# A nanobody against a Dyadobacter copper chaperone, one mutation step at a time

The starting design was a 113-residue nanobody (VHH) modeled against a copper chaperone from Dyadobacter, possibly just one domain of that protein. All structures and binding changes here came from computer prediction, with nothing measured in the lab.

Target sequence: MNDNLLNQAFILVFRTSINRKKDVRLLMPMLNACPEIINWHVDITDIDNVLRIESTHPDCLSVIEKIKQAGYMCEELNY

Starting nanobody: DVQLQASGGGSVQAGGSLRLSCVASQNIFNFFIMGWYRQVPGSQRERVALIGEGGSVYAGSVEGRFTISRDNAKNSIYLQMNNLKPEDSAVYYCRALGRRLYWGQGTQVTVSS

Folding the sequences together gives this model.
């Protein structure tokens, strides 16, 4: 099986208020449980606290909503 | 459907303490995050404290005074509120974030100066 055809991914980038290691630890189990997320990373040292998601879908609306409902700002950066 | 029942609100003098409880109708292990929000009339609900497997977070205005905890055996979370101030007066709401998002009924906390 050709894994490249099955592993097509979308890169989604968000500006957030996730700015402390404990915020990342709180959100980690929820993000890890999302089946559409292949990989994710939050750069808490970045001025925008950028969340980068490698996803199987072109958007992550349900994940974004859960992040917002946990009280964090999360908005898509345009590319 | 999940039910979240909050209790423990009441009236207290400034400097006093209260402990809020929230009991879920399901095993709380099924929620990634649970916690407390509060609302004064005319404002949006604001985050007070959240707890999950990775730890707890607090609003800056309550850090050091409030402690969130969970008891999986009782399907409950708690908010211990110490050194209460008049600005802590609000309706407090329990929240659960799992596959779906749930709110509990509010419980009124009133702090007199």
């Amino acid at each position: 099986m050709n894994d490249n055809l099955l592993n097509q991914a979308f890169i989604l980038v968000f500006r957030t208020s996730i700015n402390r290691k404990k915020d990342v630890r709180l959100l980690m189990p929820m993000l890890n449980a999302c089946p559409e997320i292949i990989n994710w990373h939050v750069d808490i040292t970045d001025i925008d606290n950028v969340l980068r998601i490698e996803s199987t879908h072109p958007d992550c609306l349900s994940v974004i909503e859960k992040i917002k409902q946990a009280g964090y700002m999360c908005e898509e950066l345009n590319y | 459907d999940v039910q979240l029942q909050a209790s423990g609100g009441g009236s207290v003098q400034a400097g006093g303490s209260l402990r809020l409880s929230c009991v879920a109708s399901q095993n709380i292990f099924n929620f990634f995050i649970m916690g407390w929000y509060r609302q004064v009339p005319g404002s949006q609900r604001e985050r007070v404290a959240l707890i999950g497997e990775g730890g707890s977070v607090y609003a800056g205005s309550v850090e050091g005074r409030f402690t969130i905890s969970r008891d999986n055996a009782k399907n409950s979370i708690y908010l211990q509120m110490n050194n209460l101030k008049p600005e802590d007066s609000a309706v407090y709401y329990c929240r659960a974030l799992g596959r779906r998002l749930y709110w509990g009924q509010g419980t009124q906390v009133t702090v007199s100066s």

Numbering runs sequentially along each chain, with no antibody scheme applied.

The nanobody sat across two helical stretches of the target. On the first, CDR1's Phe32 rested on target Pro29, Met30 and Ala33, while the binder's Ile33, Leu50 and Val57 gathered around target Leu26. On the second, CDR3's Arg95, Leu97 and Leu101 met target Gln69. From the framework, Tyr37 and Arg47 hydrogen-bonded to the target backbone at Gln69 and Ala70 respectively, and Glu63 formed a salt bridge with target Lys22.

Each step mutated the nanobody and was compared with the reference, meaning the best design up to then.

## The Leu26 patch and the CDR3 contacts

Step 1 changed glycine 55 to alanine in CDR2, where the glycine only grazed target Leu26. This binder was a stronger predicted hit than the starting design and became the reference. Ala55 packed against target Arg25 and Leu26, and the binder's Ile33 reached target Met30. The methyl group probably filled a small gap, and may also have steadied the loop.

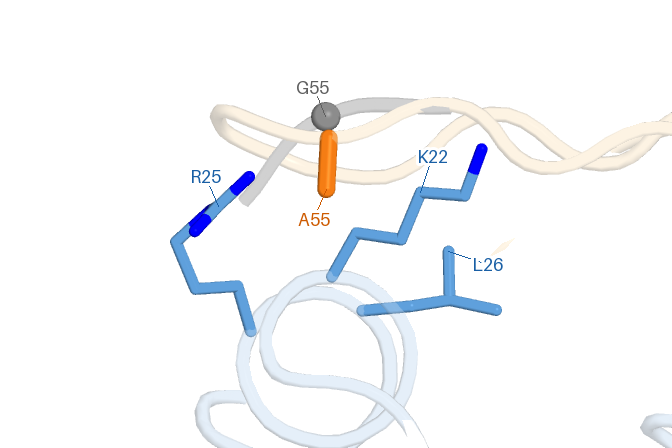
Glycine 55 to alanine beside target Lys22, Arg25 and Leu26, with the old side chain gray, the new one orange and target residues blue. Only one of the repeated predictions is pictured each time, with dashes for its possible hydrogen bonds; the text follows the consensus of the predictions, so the two can differ.

Step 2 combined isoleucine 51 to leucine with leucine 97 to tyrosine. Ile51 hardly met target Leu26, whereas Leu97 lay against target Gln69 and Ala70. Compared with the reference, the pair produced far looser predicted binding and was dropped. The model could not place the variant reliably. Tyrosine may have crowded the helix, but either mutation could have been responsible.

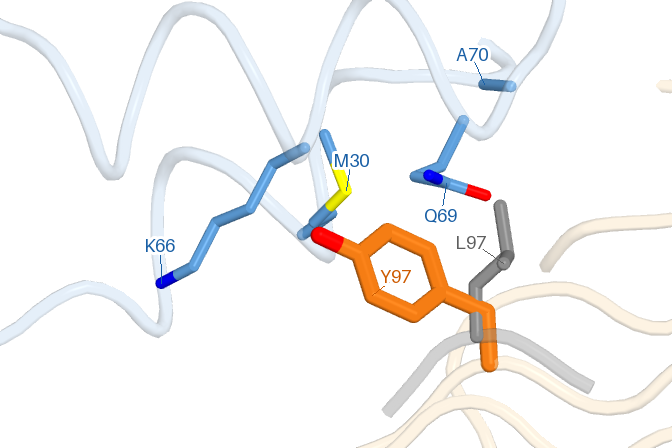
Leucine 97 to tyrosine, with target Met30, Lys66, Gln69 and Ala70.

Step 3 made valine 57 to tyrosine and leucine 101 to lysine. Val57 had rested on target Lys22 and Leu26, and Leu101 on target Gln69. As modeled, the combination appeared to impair binding severely, so the reference stood. No dependable binding geometry emerged. Two aliphatic contacts had been altered at once, one with bulk and one with charge, and their effects could not be separated.

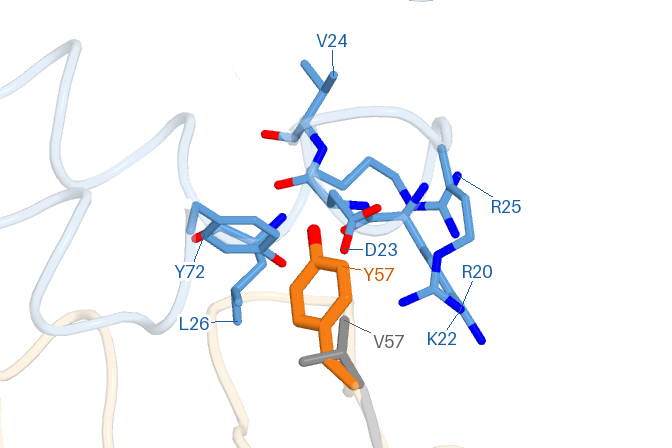
Valine 57 to tyrosine, laid onto the earlier design's pose, near target Lys22, Asp23, Leu26 and Tyr72.

Step 4 changed glycine 52 to serine, at a CDR2 position just brushing target Leu26. This was expected to leave the complex about as strong as before, and it was not kept. Ser52 packed on that leucine and hydrogen-bonded to its backbone. A new hydrogen bond often only repays the cost of removing water from its partners, which may have happened here.

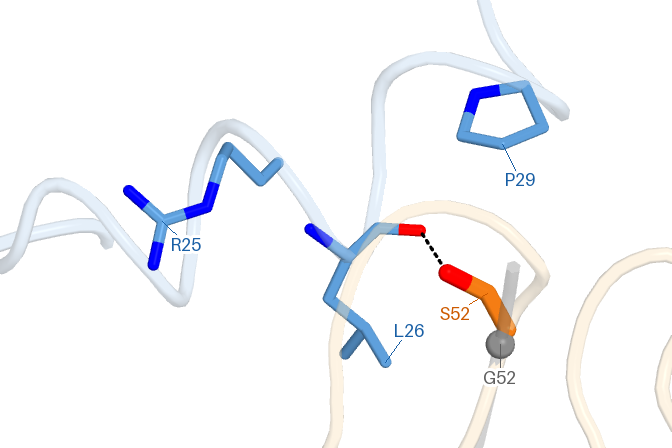
Glycine 52 to serine, with target Arg25, Leu26 and Pro29.

Step 5 paired phenylalanine 32 to tyrosine with valine 57 to threonine. Phe32 covered target Pro29, Met30 and Ala33, and Val57 leaned on target Lys22 and Leu26. The resulting binder was a much weaker predicted hit and was discarded. Its placement was too uncertain to read contacts from. Both mutations brought a hydroxyl to a largely nonpolar contact, a plausible cost in either place.

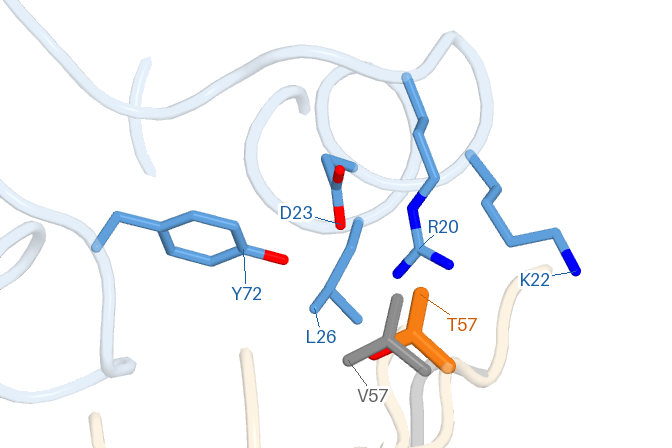
Valine 57 to threonine among target Arg20, Lys22, Asp23, Leu26 and Tyr72.

Step 6 tried glycine 52 to leucine, again at the edge of target Leu26. Against the reference, it produced far looser predicted binding and was set aside. The model found no convincing way to dock it. Since serine had been tolerated, the likely limit was space, with too little room for a branched side chain.

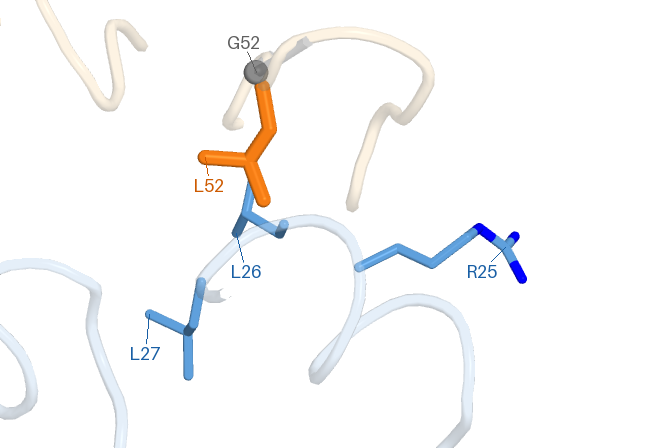
Glycine 52 to leucine, laid onto the earlier design's pose, beside target Arg25, Leu26 and Leu27.

## CDR2 along the Arg20 to Pro29 stretch

Step 7 changed glycine 54 to phenylalanine, where the glycine had only slight contact with target Arg25. In the model this appeared to enhance binding, and the variant became the reference. Phe54 packed on target Pro29, and aromatic rings pair well with proline, which probably explains the gain.

Other contacts shifted too. The binder's Ala55 reached target Lys22, Ile33 traded target Met30 for Ala70, and Arg47 moved its backbone hydrogen bond from target Ala70 to Gly71. Tyr37 lost its bond to target Gln69.

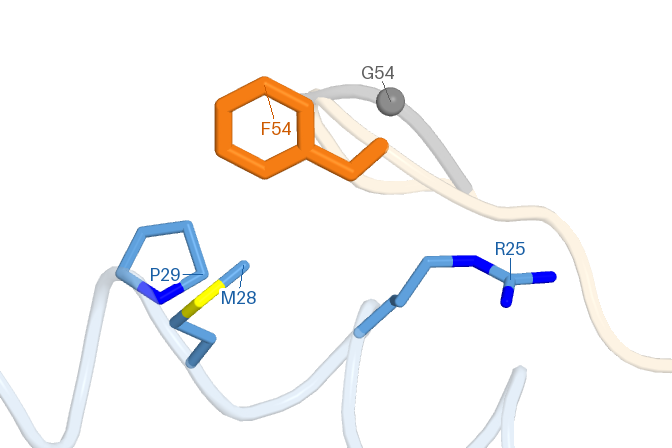
Glycine 54 to phenylalanine, with target Arg25, Met28 and Pro29.

Step 8 made tyrosine 58 to aspartate, replacing a CDR2 residue that skimmed target Arg20. The complex was expected to be essentially unchanged in strength, so Tyr58 stayed. Asp58 hydrogen-bonded to that arginine through its own backbone, but no salt bridge appeared. The side chain at this position seemed to contribute little.

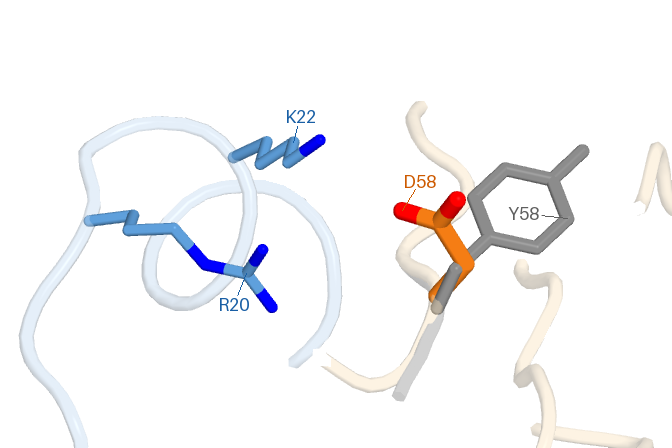
Tyrosine 58 to aspartate near target Arg20 and Lys22.

Step 9 tested valine 57 to tyrosine alone. By then Val57 was nestled against target Lys22, Asp23 and Leu26. The tyrosine binder was a weaker predicted hit than the reference and was not retained. Tyr57 made only glancing contact with target Arg20, Asp23, Leu26 and Tyr72, although the binder's Arg47 gained packing on target Gly71. The ring apparently could not settle where valine had fitted.

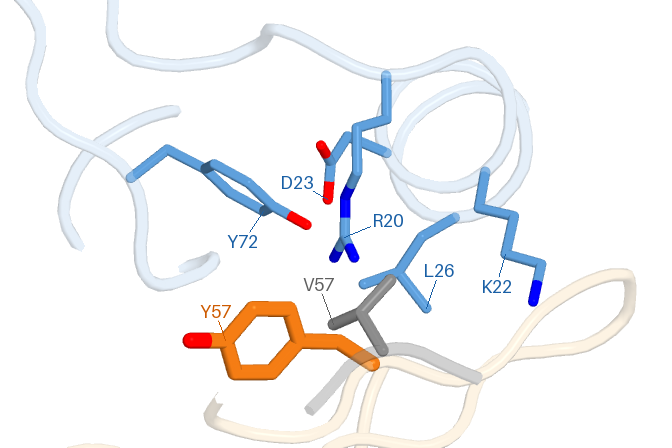
Valine 57 to tyrosine, with target Arg20, Lys22, Asp23, Leu26 and Tyr72.

Step 10 isolated valine 57 to threonine, starting from the same contacts with target Lys22, Asp23 and Leu26. It produced looser predicted binding than the reference, and valine remained. Thr57 still packed on the lysine and aspartate but lost the leucine. Threonine is nearly valine's shape, so together with step 9 this suggested that the position needed to be both compact and nonpolar.

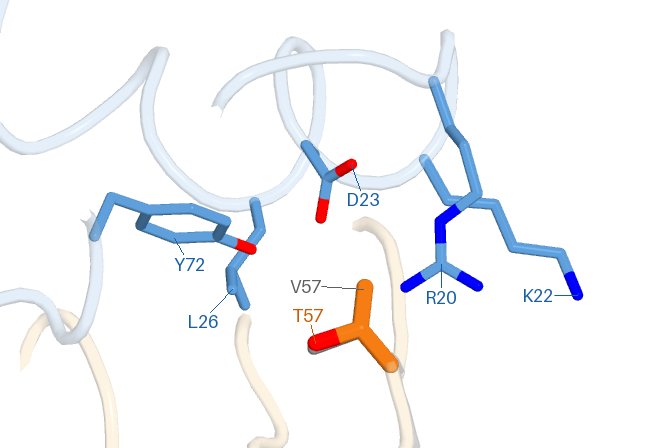
Valine 57 to threonine, with target Arg20, Lys22, Asp23, Leu26 and Tyr72.

## CDR1 and CDR2 around Leu26 and Pro29

Step 11 combined phenylalanine 32 to asparagine with glutamate 53 to tyrosine. Phe32 spanned target Pro29, Met30 and Ala33, while Glu53 scarcely reached the proline. The modeled pair appeared to impair binding greatly and was dropped. Tyr53 did pack on target Pro29, but Asn32 held on only to Met30. Losing the broad phenyl contact was the likelier cause, though neither mutation was tested alone.

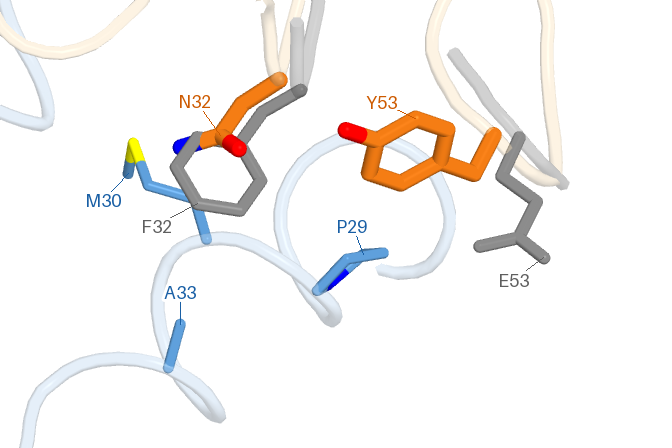
Phenylalanine 32 to asparagine and glutamate 53 to tyrosine, with target Pro29, Met30 and Ala33.

Step 12 made isoleucine 33 to threonine and glycine 52 to phenylalanine. Ile33 bridged target Leu26 and Ala70, and Gly52 lay just off Leu26. The pair was expected to weaken the complex sharply, and it went no further. No reliable pose was obtained. Crowding at position 52 would fit step 6, but making position 33 smaller and more polar could also have hurt.

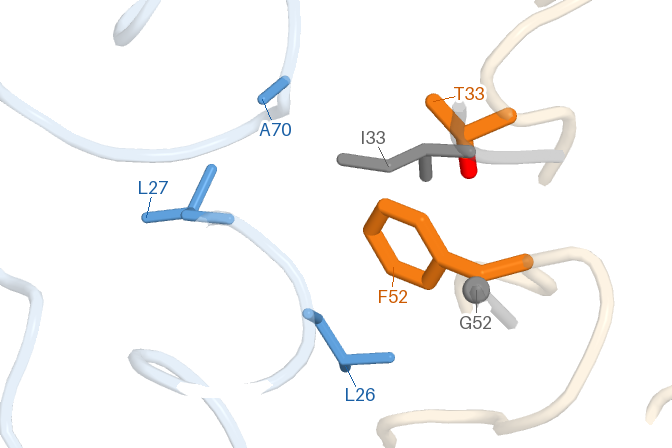
Isoleucine 33 to threonine and glycine 52 to phenylalanine, with target Leu26, Leu27 and Ala70.

Step 13 joined leucine 50 to valine with glycine 52 to lysine. Leu50 pressed on target Leu26, which Gly52 only brushed. This binder was a far weaker predicted hit, leaving the reference in place. Its position on the target was uncertain. Lysine probably put length and charge into a tight spot, and the shorter valine may have fallen short of the target leucine.

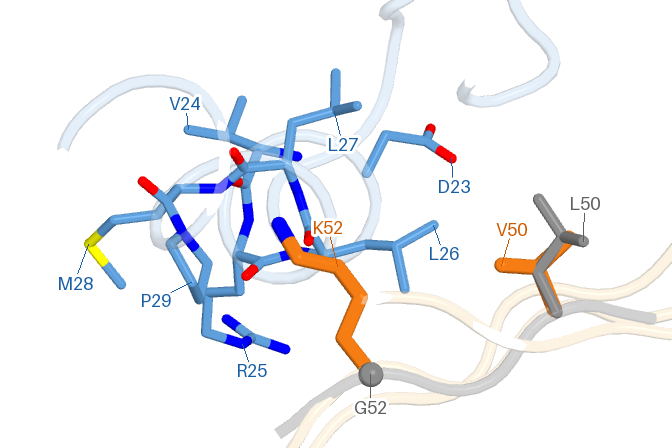
Leucine 50 to valine and glycine 52 to lysine, laid onto the earlier design's pose, along target Asp23 to Pro29.

Step 14 returned alanine 55 to glycine, removing a methyl that sat against target Lys22, Arg25 and Leu26. This produced looser predicted binding than the reference, so alanine was kept. Gly55 retained only a faint touch on the leucine. The reversal agreed with step 1 and suggested that the methyl still mattered with Phe54 next door.

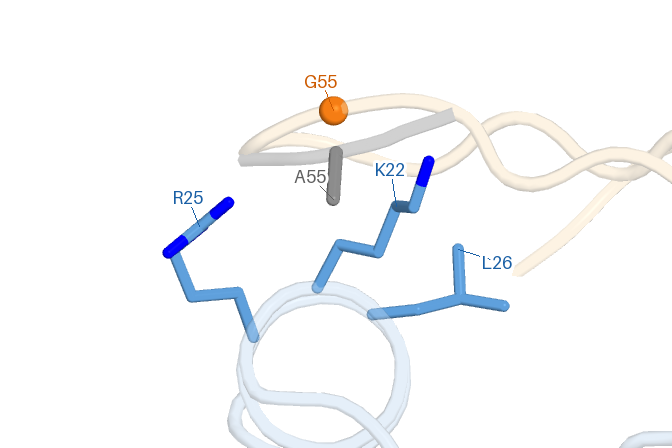
Alanine 55 to glycine beside target Lys22, Arg25 and Leu26.

## CDR3 at Gln69, and positions 55, 56 and 32

Step 15 combined serine 56 to threonine with leucine 101 to proline. Ser56 lightly touched target Lys22, and Leu101 by then only grazed target Gln69. Together they appeared to enhance modeled binding, and both entered the reference. Thr56 stayed peripheral, while Pro101 packed on the glutamine.

The binder's Tyr37 regained its hydrogen bond to the target Gln69 backbone, and Arg47 bonded to target Ala70 and Tyr72 instead of Gly71. Ile33 lost target Ala70. A slight reseating of the framework may have helped, but neither mutation could be credited alone.

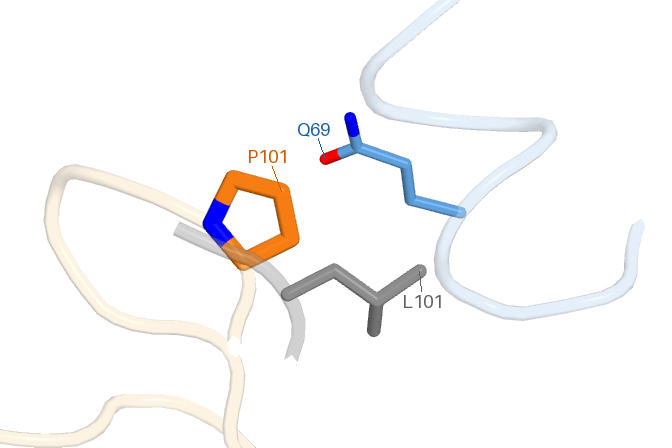
Leucine 101 to proline against target Gln69.

Step 16 made arginine 95 to methionine and returned proline 101 to leucine. Arg95 had only marginal contact with target Gln69 at this point, while Pro101 packed on it. The pair was expected to strengthen the complex and became the reference. Met95 remained marginal, and Leu101 kept the packing, so proline was not essential for it.

The binder's Leu97 exchanged target Ala70 for Lys66, and the backbone of Arg99 hydrogen-bonded to that lysine. Removing a positive charge may have let CDR3 settle nearer the lysine, though the two mutations were not separated.

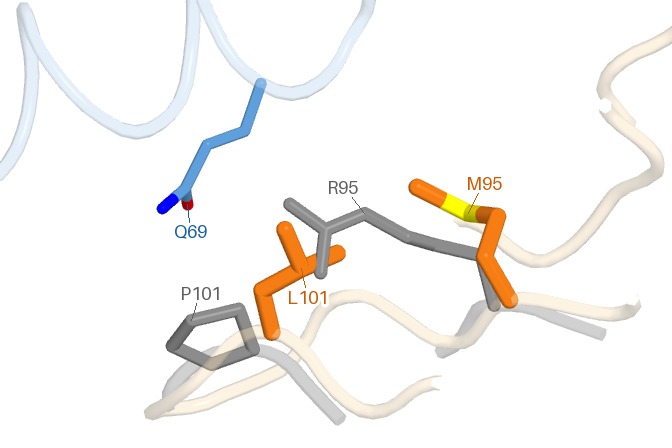
Proline 101 to leucine and arginine 95 to methionine, with target Gln69.

Step 17 changed alanine 55 to tyrosine, in the niche formed by target Lys22, Arg25 and Leu26. The variant was a much weaker predicted hit than the reference and was discarded. The model gave it no trustworthy placement. A space that suited a methyl was probably far too small for a phenol ring.

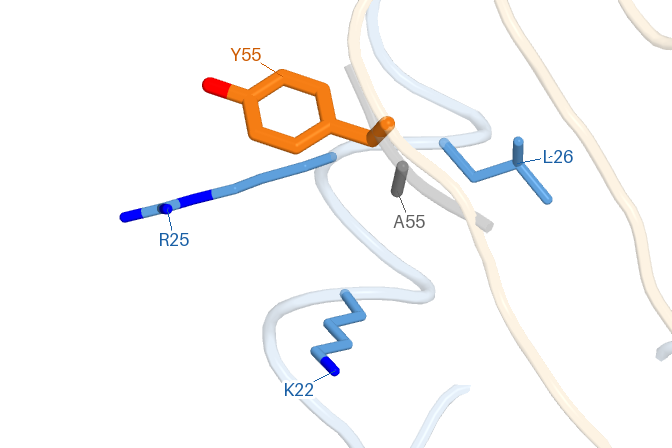
Alanine 55 to tyrosine, with target Lys22, Arg25 and Leu26.

Step 18 tried alanine 55 to isoleucine, against the same target Lys22, Arg25 and Leu26. It produced far looser predicted binding, and Ala55 stayed. Ile55 kept those contacts, but neighboring Phe54 lost its packing on target Arg25 and Pro29, along with a hydrogen bond its backbone had been making to Arg25. The extra bulk seemed to lever the loop off the helix.

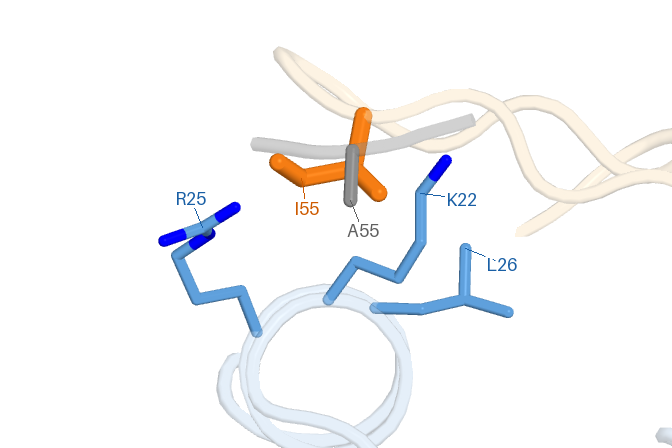
Alanine 55 to isoleucine, with target Lys22, Arg25 and Leu26.

Step 19 paired phenylalanine 32 to leucine with threonine 56 to isoleucine. Phe32 lay across target Pro29, Met30 and Ala33, and Thr56 just reached target Lys22. In the model, the pair appeared to impair binding and was not adopted. Leu32 packed only on target Met30, Ile56 remained peripheral, and Phe54 lost its backbone hydrogen bond to target Arg25. Reduced coverage at position 32 was a plausible cause, though Ile56 might have disturbed CDR2.

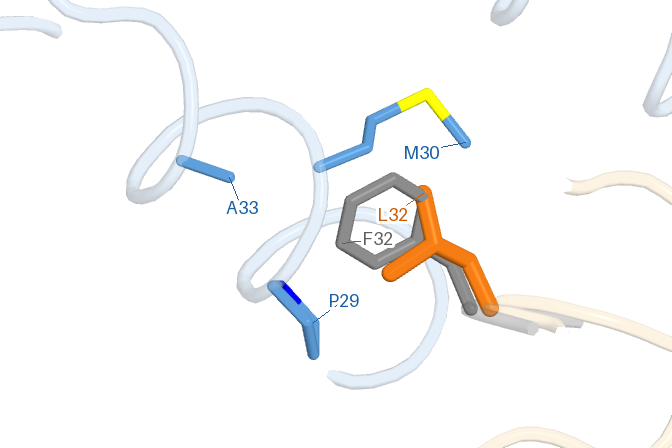
Phenylalanine 32 to leucine, with target Pro29, Met30 and Ala33.

## The whole interface

The best design was the one from step 16, with a confidently modeled interface and predicted binding far better than the start. It carried glycine 54 to phenylalanine, glycine 55 to alanine, serine 56 to threonine and arginine 95 to methionine.

Final nanobody: DVQLQASGGGSVQAGGSLRLSCVASQNIFNFFIMGWYRQVPGSQRERVALIGEFATVYAGSVEGRFTISRDNAKNSIYLQMNNLKPEDSAVYYCMALGRRLYWGQGTQVTVSS

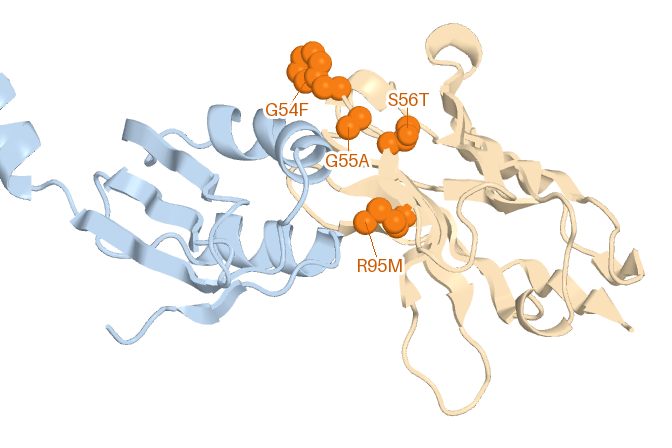
The final complex, with the target pale blue, the binder pale orange and side chains that differ from the start as orange spheres.

The predictions favored a close, nonpolar fit around target Leu26, supplied by the binder's Ile33, Leu50, Ala55 and Val57. Position 55 did best with just a methyl, and position 57 with a compact hydrophobic side chain. Target Pro29 was best covered by the binder's Phe54 and Phe32, although the case for Phe32 rested on paired mutations.

On the other helix, the favored design used Leu97 and Leu101 against target Gln69, with Leu97 and the Arg99 backbone reaching target Lys66. Framework Tyr37 and Arg47 supplied hydrogen bonds around target Gln69, Ala70 and Tyr72. Thr56 and Met95 came with predicted gains but made little direct contact.

The predictions argued against large side chains at binder position 52, glycine or bulky residues at 55, and tyrosine or threonine at 57. Added hydrogen bonds at 52 and 58 brought no clear benefit, and the clearest predicted gains came from nonpolar side chains sized to the available space.